The binder covered a surface of the manganese transport regulator where several helices and adjoining loops presented small polar side chains, exposed backbone and a hydrophobic patch, bordered by charges of both signs. All structures and changes in binding were computed from predicted interfaces, not measured.

The target sequence was: MDLIPDSKKLSASMQDYLEAILELEEAEDTVRVTDIANKLGIAKASVNQTLNKFKKKGLVRQKIYGPVELTREGRHMAEKVRQAHLLLKRFLIQVLDVDPEVAEEDACLMEHAVSTHTMERLTDFLRRNGYLKEQNSAPDK

The starting design, an 85-residue minibinder, was: SSEKELLKKAKKMLKELEKDIKEAEKEAKKNPDEDAEDDLFFAKQFLKSAKKAVKKGDAKDAFKFLKHGLRYYRRLRFNLRRLRR

Predicted starting complex, target first:
């Protein structure tokens, strides 16, 4: 039984949104509502609605009229989503020779449907077959 | 040569997506689900953005937003099918 007792479960669509905030944090010193609205191409009112959900779930914090910041839990979740996305995309492109634009779209859809168990097995497969760089390869060759 | 043709295609896709989202919204109300509600929310947001791009005559942005809207709509359909079982 694969039970996930984390009350911080977030829908697939909201996880994609959280990952977008992470990308902005990495690119900018300060992330504001307008930056998120511009990156996603949606209205600021819609961004504020989504941020309120994230605040209630403890995934972001924001001072009144201030910058948006990922919490430790929010950043952790966004990083997990990004990692799953990258692994699936690499599998699709490098193993199955899928066109990169198709692989990107498929990875976005797959990353929320694939169990942790299957992702672990996929990661092991990619590592065994030389599609992932080894973390402890010294010398670096 | 055919920015007008691209906009015509975008308008057609937009009308189809809007119809599809409305039908999916009715189905989603039968079995409330947080995943489906979020999928629907984002599908609607990108539909609005696509409408705005079409009004501006920006075919490139229109297709970009339609692509995003379709992604969330497809995710919504997947979740709705799962809930029926």
């Amino acid at each position: 039984m694969d039970l996930i007792p984390d009350s911080k479960k977030l829908s697939a669509s909201m996880q994609d949104y959280l990952e977008a905030i992470l990308e902005l944090e990495e690119a900018e010193d300060t992330v504001r509502v307008t930056d998120i609205a511009n990156k996603l191409g949606i209205a600021k009112a819609s961004v504020n609605q989504t941020l309120n959900k994230f605040k209630k779930k403890g995934l972001v914090r924001q001072k009144i009229y201030g910058p948006v910041e990922l919490t430790r839990e929010g950043r952790h979740m966004a990083e997990k989503v990004r990692q799953a996305h990258l692994l699936l995309k690499r599998f699709l492109i490098q193993v199955l020779d899928v066109d990169p634009e198709v692989a990107e779209e498929d990875a976005c859809l797959m990353e929320h449907a694939v169990s942790t168990h299957t992702m672990e097995r996929l990661t092991d497969f990619l590592r065994r077959n030389g599609y992932l760089k080894e973390q402890n390869s010294a010398p670096d060759k | 040569s055919s920015e007008k043709e691209l906009l015509k295609k975008a308008k057609k896709m937009l009308k189809e997506l809007e119809k599809d989202i409305k039908e999916a919204e009715k189905e989603a109300k039968k079995n409330p689900d947080e995943d489906a509600e979020d999928d629907l929310f984002f599908a609607k947001q990108f539909l609005k953005s696509a409408k705005k791009a079409v009004k501006k005559g920006d075919a490139k942005d229109a297709f970009k937003f339609l692509k995003h809207g379709l992604r969330y709509y497809r995710r919504l359909r997947f979740n709705l099918r799962r809930l029926r079982r």

The binder's second helix ran across target Ser11, Ser13, Met14 and Tyr17 toward Gly41, Ile42 and Ser46, while its third helix reached target Asp16, Glu105 and Cys108. Each candidate was made from, and compared with, the best design up to that point, called the working design.

The F41Q/F46I candidate was expected to bind less tightly than the starting design. Binder Phe41 had rested against target Ser46 and Gln49, whereas glutamine found no lasting partner. Binder Phe46 had covered target Ile42, whose loop isoleucine only grazed. Lost aromatic packing was a plausible cause, though neither mutation was tested alone.

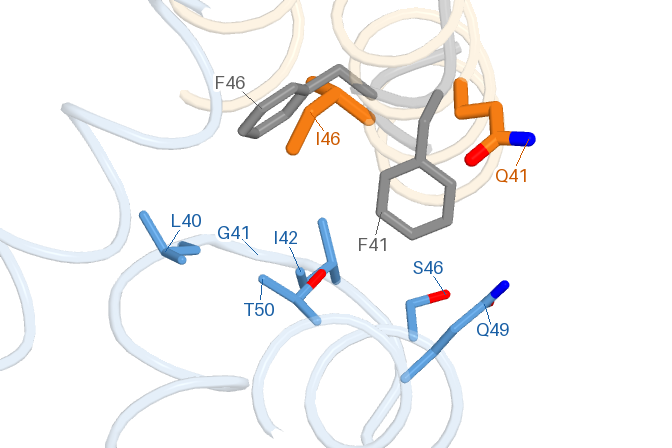
F41Q/F46I is shown with old side chains in gray, new ones in orange and target residues, including Ile42, Ser46 and Gln49, in blue. These views use one predicted model apiece and draw its polar contacts as dashes; a bond that most other predictions lack is treated as absent in the text.

Against the target, I21V/Q45E was predicted to perform about on par with the working design, and it was not retained. Binder position 21, in the first helix, stayed out of the interface. At binder position 45, glutamate reproduced the similarly shaped glutamine's packing and hydrogen bond with target Ser46.

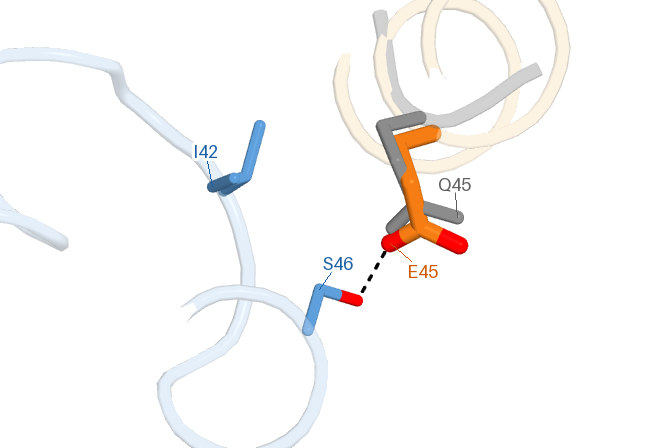
Q45E is shown beside target Ile42 and Ser46.

The modelled interaction suffered with F42I/F65L. Binder Ile42 still met target Ser13, Met14 and Tyr17, and binder Leu65 still met target Gly41, but binder Arg75 lost its hydrogen bond to target Ser13. One or both smaller side chains may have fitted the surface less fully than phenylalanine.

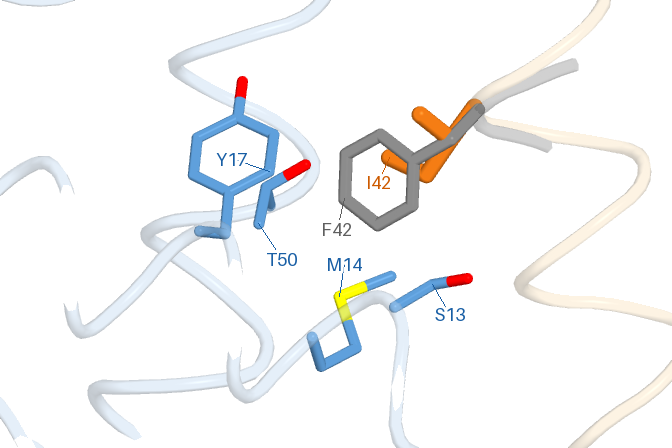
F42I is shown with target Ser13, Met14, Tyr17 and Thr50.

There was reason to expect that D39A made binding stronger, and it entered the working design. Binder Asp39, in the second helix, had hydrogen-bonded to target Ser13, which alanine merely brushed. New hydrogen bonds joined binder Asp35 to the backbone of target Ala12, and binder Tyr72 to target Asp16. Burying the carboxylate may have cost more than its hydrogen bond repaid.

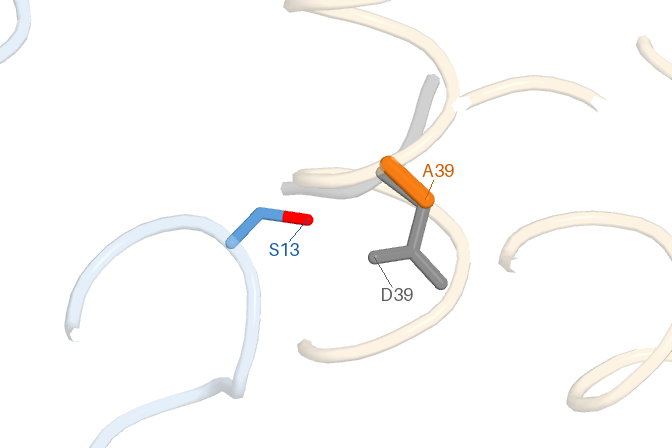
D39A is shown beside target Ser13.

The A39L candidate was expected to bind far less tightly than the working design. Where alanine had sat lightly against target Ser13, leucine yielded no reliable model of the complex, suggesting too little room for a branched side chain.

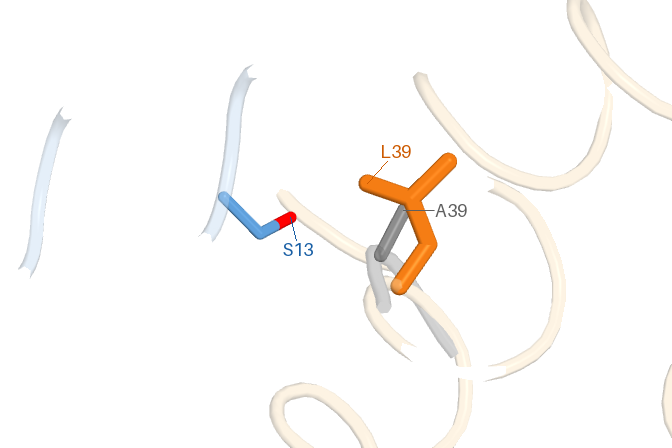
A39L is shown beside target Ser13.

Y72F was predicted to perform worse than the working design. The ring, on the binder's third helix, still lay against target Ser13, but without the hydroxyl it could not hydrogen-bond to target Asp16. That bond therefore appeared to be useful.

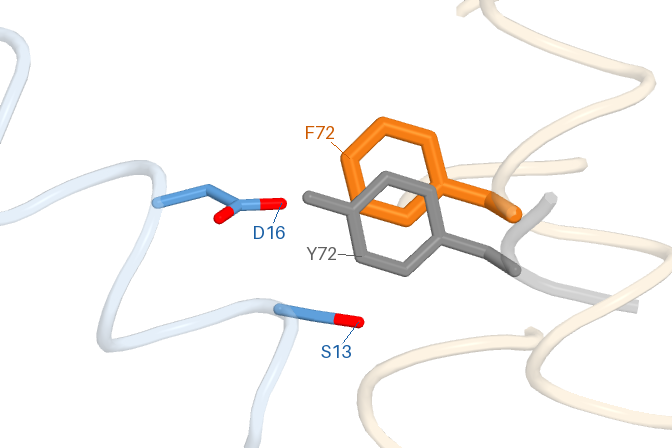
Y72F is shown with target Ser13 and Asp16.

The computed interaction was essentially unaffected by S49T, which was set aside. At this position in the binder's second helix, serine and threonine both offered a hydroxyl to the backbone of target Gly41, and the added methyl group brought no new contact.

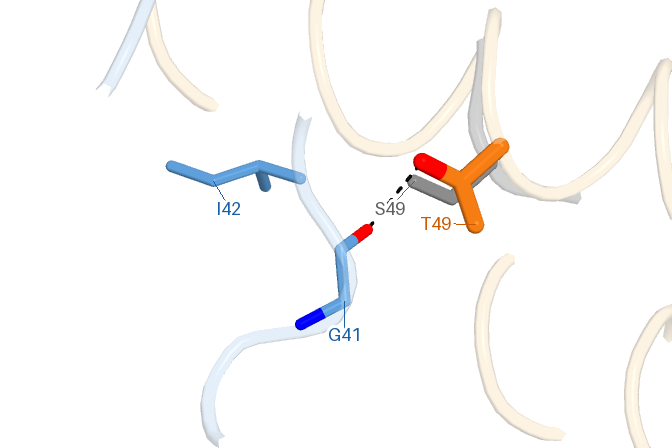
S49T is shown beside target Gly41 and Ile42.

There was reason to expect that D35L/R74M made binding much weaker. Binder Leu35 kept the aspartate's contact with target Ser11, but its hydrocarbon side chain could not hydrogen-bond to the backbone of target Ala12. Binder Met74 gave up the arginine's glancing contact with target Glu105, and binder Arg71 came away from target Cys108. Either loss of polarity could have contributed.

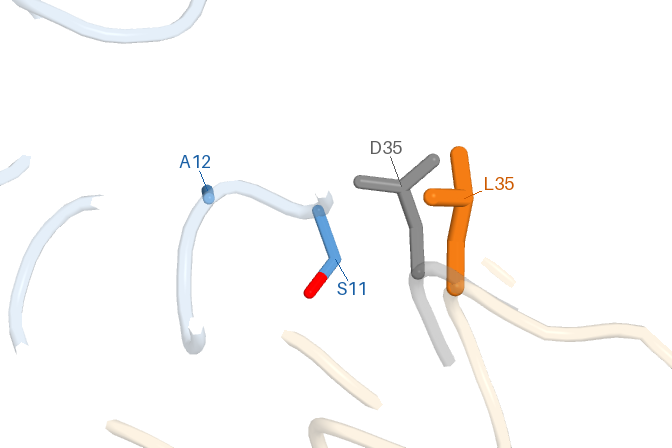
D35L is shown with target Ser11 and Ala12.

The Y72F/N79R candidate was expected to bind less tightly than the working design. Neither asparagine nor arginine at binder position 79 engaged the target consistently. Binder Phe72 again lacked the hydrogen bond to target Asp16, and binder Asp35 lost its bond to target Ala12. The outcome resembled that of Y72F alone.

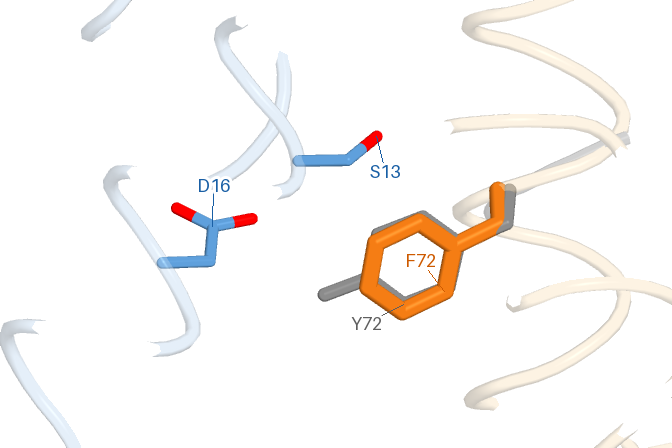
Y72F is shown near target Ser13 and Asp16.

Against the target, F41H/R75H performed far worse than the working design in the predictions. Binder Arg75 had formed a salt bridge with target Asp16 and hydrogen bonds to target Ser13 and the backbones of Ala12 and Cys108. The shorter, largely neutral histidine touched target Ala12 and Leu109 but hydrogen-bonded only to Asp16. Binder His41 traded the phenylalanine's packing for a hydrogen bond to target Ser46, while binder Gln45 and Asp35 lost their hydrogen bonds to the target. The damage could not be assigned to either mutation alone.

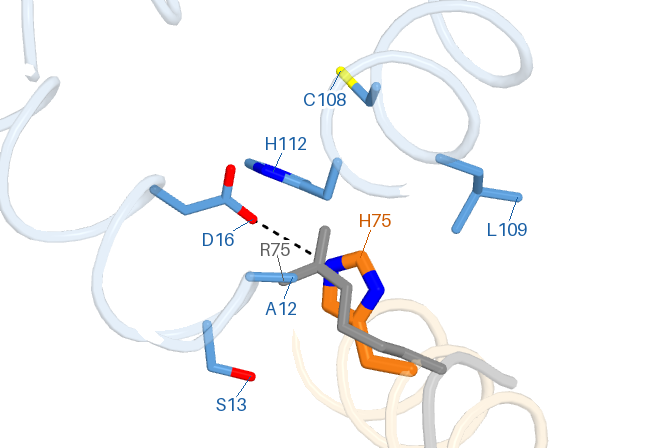
R75H is shown among target Ala12, Ser13, Asp16, Cys108, Leu109 and His112.

The modelled interaction was little changed by F65Y, and phenylalanine was kept. Either ring on the binder's third helix lay over target Gly41, and the extra hydroxyl found no partner on the target.

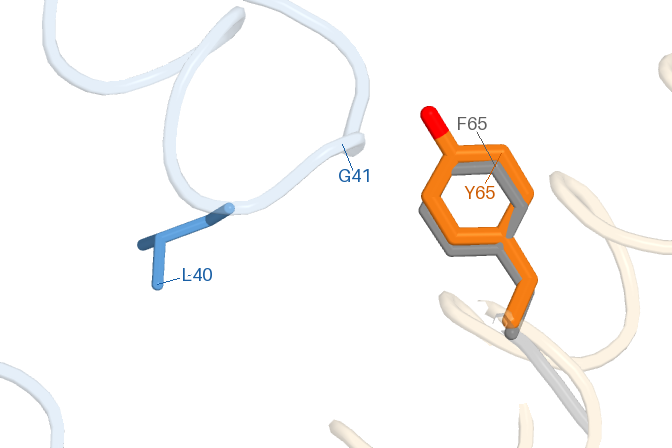
F65Y is shown beside target Leu40 and Gly41.

A39Y gave reason to expect much weaker binding. With tyrosine replacing the alanine next to target Ser13, the binder could not be placed with any certainty. As with leucine, crowding was the likely explanation.

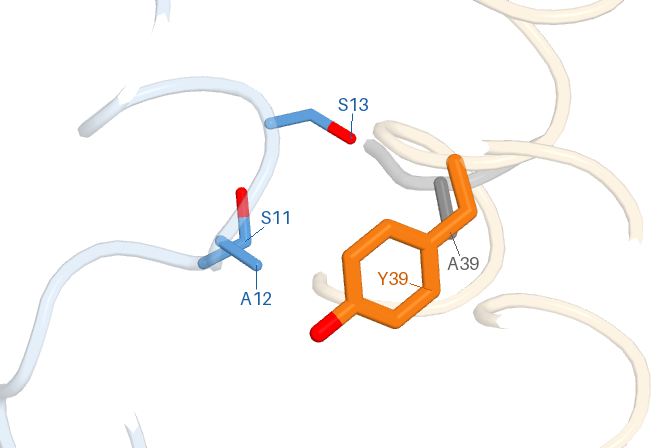
A39Y is shown with target Ser11, Ala12 and Ser13.

The D35E/S49T candidate was expected to bind more tightly, and both mutations were carried forward. Binder Glu35 preserved the contact with target Ser11 and the hydrogen bond to the backbone of target Ala12. Binder Thr49 kept the bond to target Gly41 and now also nestled against it, while binder Phe41 lost touch with target Gln49. Because S49T alone had been neutral, the gain probably involved the longer glutamate, by itself or together with threonine.

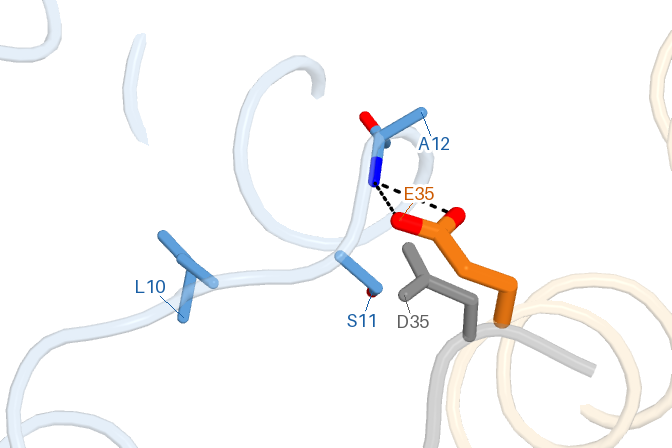
D35E is shown with target Leu10, Ser11 and Ala12.

D61E was predicted to perform on par with the working design and was not adopted. Neither acid at this position in the binder's third helix held a contact with the target. Binder Thr49 ceased to pack against target Gly41, at no evident cost.

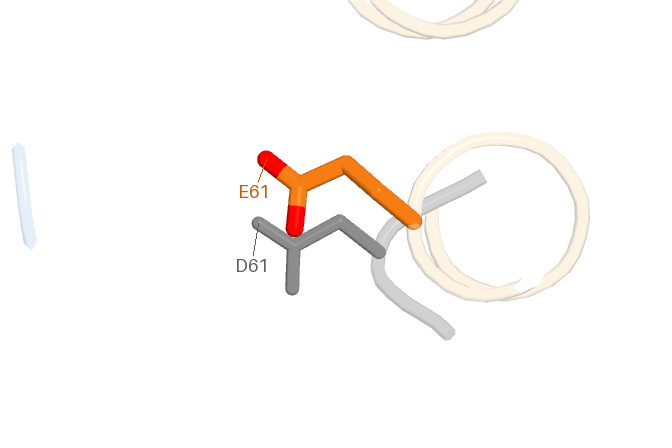
D61E is shown with no target residue near enough to be drawn.

The computed interaction suffered with A39S. Serine restored a hydrogen bond to target Ser13, which alanine had only skimmed, and binder Arg74 gained a salt bridge with target Glu105, so the contacts alone did not explain the decline. As with aspartate, stripping water from a polar group may have outweighed the bond it formed.

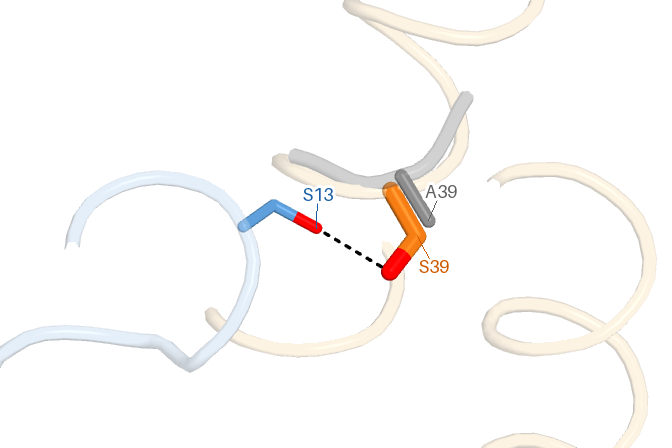
A39S is shown beside target Ser13.

There was reason to expect that E35K/R75H made binding far weaker. Binder Glu35 had engaged target Ser11 and Ala12, and binder Arg75 had linked target Ala12, Ser13, Asp16 and Cys108, but the candidate gave no dependable complex to compare. Charge reversal and loss of the arginine were both plausible causes.

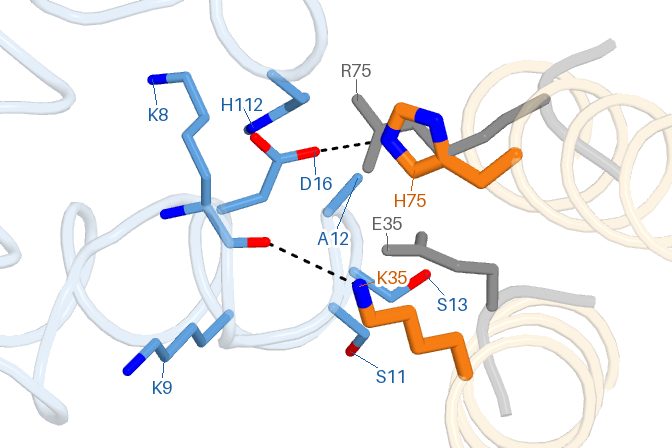
E35K/R75H is shown with target residues including Lys8, Lys9, Ser11, Ala12 and Asp16.

The F42M/F78M candidate was expected to bind more tightly and became the working design. Binder Met42 stayed against target Met14 and Tyr17 but dropped the phenylalanine's contact with target Ser13. Binder position 78 had no persistent target contact before or after. Flexible methionine may have suited the hydrophobic patch better, although the two mutations were never separated.

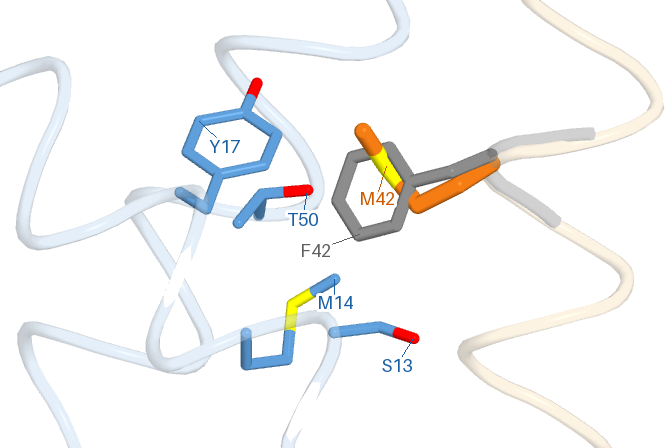
F42M is shown with target Ser13, Met14, Tyr17 and Thr50.

The best design overall thus carried D35E/D39A/F42M/S49T/F78M. It was predicted to bind far better than the starting design, with a confidently modelled interface.

Its sequence was: SSEKELLKKAKKMLKELEKDIKEAEKEAKKNPDEEAEDALFMAKQFLKTAKKAVKKGDAKDAFKFLKHGLRYYRRLRMNLRRLRR

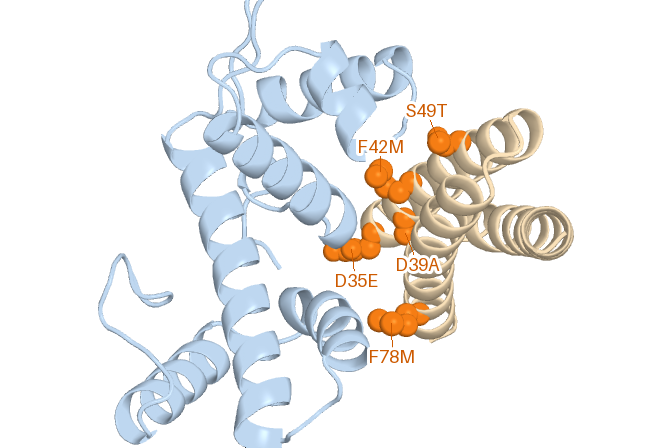
The final complex is shown with the target in pale blue, the binder in pale orange and side chains differing from the start as orange spheres.

Taken together, the predictions favored a small, nonpolar residue at binder position 39, opposite target Ser13. Alanine outperformed aspartate and serine despite their hydrogen bonds, and bulky residues fared much worse. Elsewhere on the binder's second helix, the favored design placed glutamate at 35 against the backbone of target Ala12, methionine at 42 on target Met14 and Tyr17, and phenylalanines at 41 and 46. Binder Asp38 paired with target Lys53 but was never varied. Binder positions 45, 49 and 65 tolerated close relatives that preserved their contacts.

On the binder's third helix, the predictions favored Tyr72 as a hydrogen-bond donor and Arg75 as a long, positive side chain, both directed at target Asp16, with binder Arg71 and Arg74 facing target Glu105. They most clearly disfavored bulk or polarity at binder position 39 and loss of the hydroxyl at 72. On the less direct evidence of paired mutations, they also disfavored leucine or lysine at 35, histidine at 75, isoleucine at 42 and replacement of the phenylalanines at 41 and 46.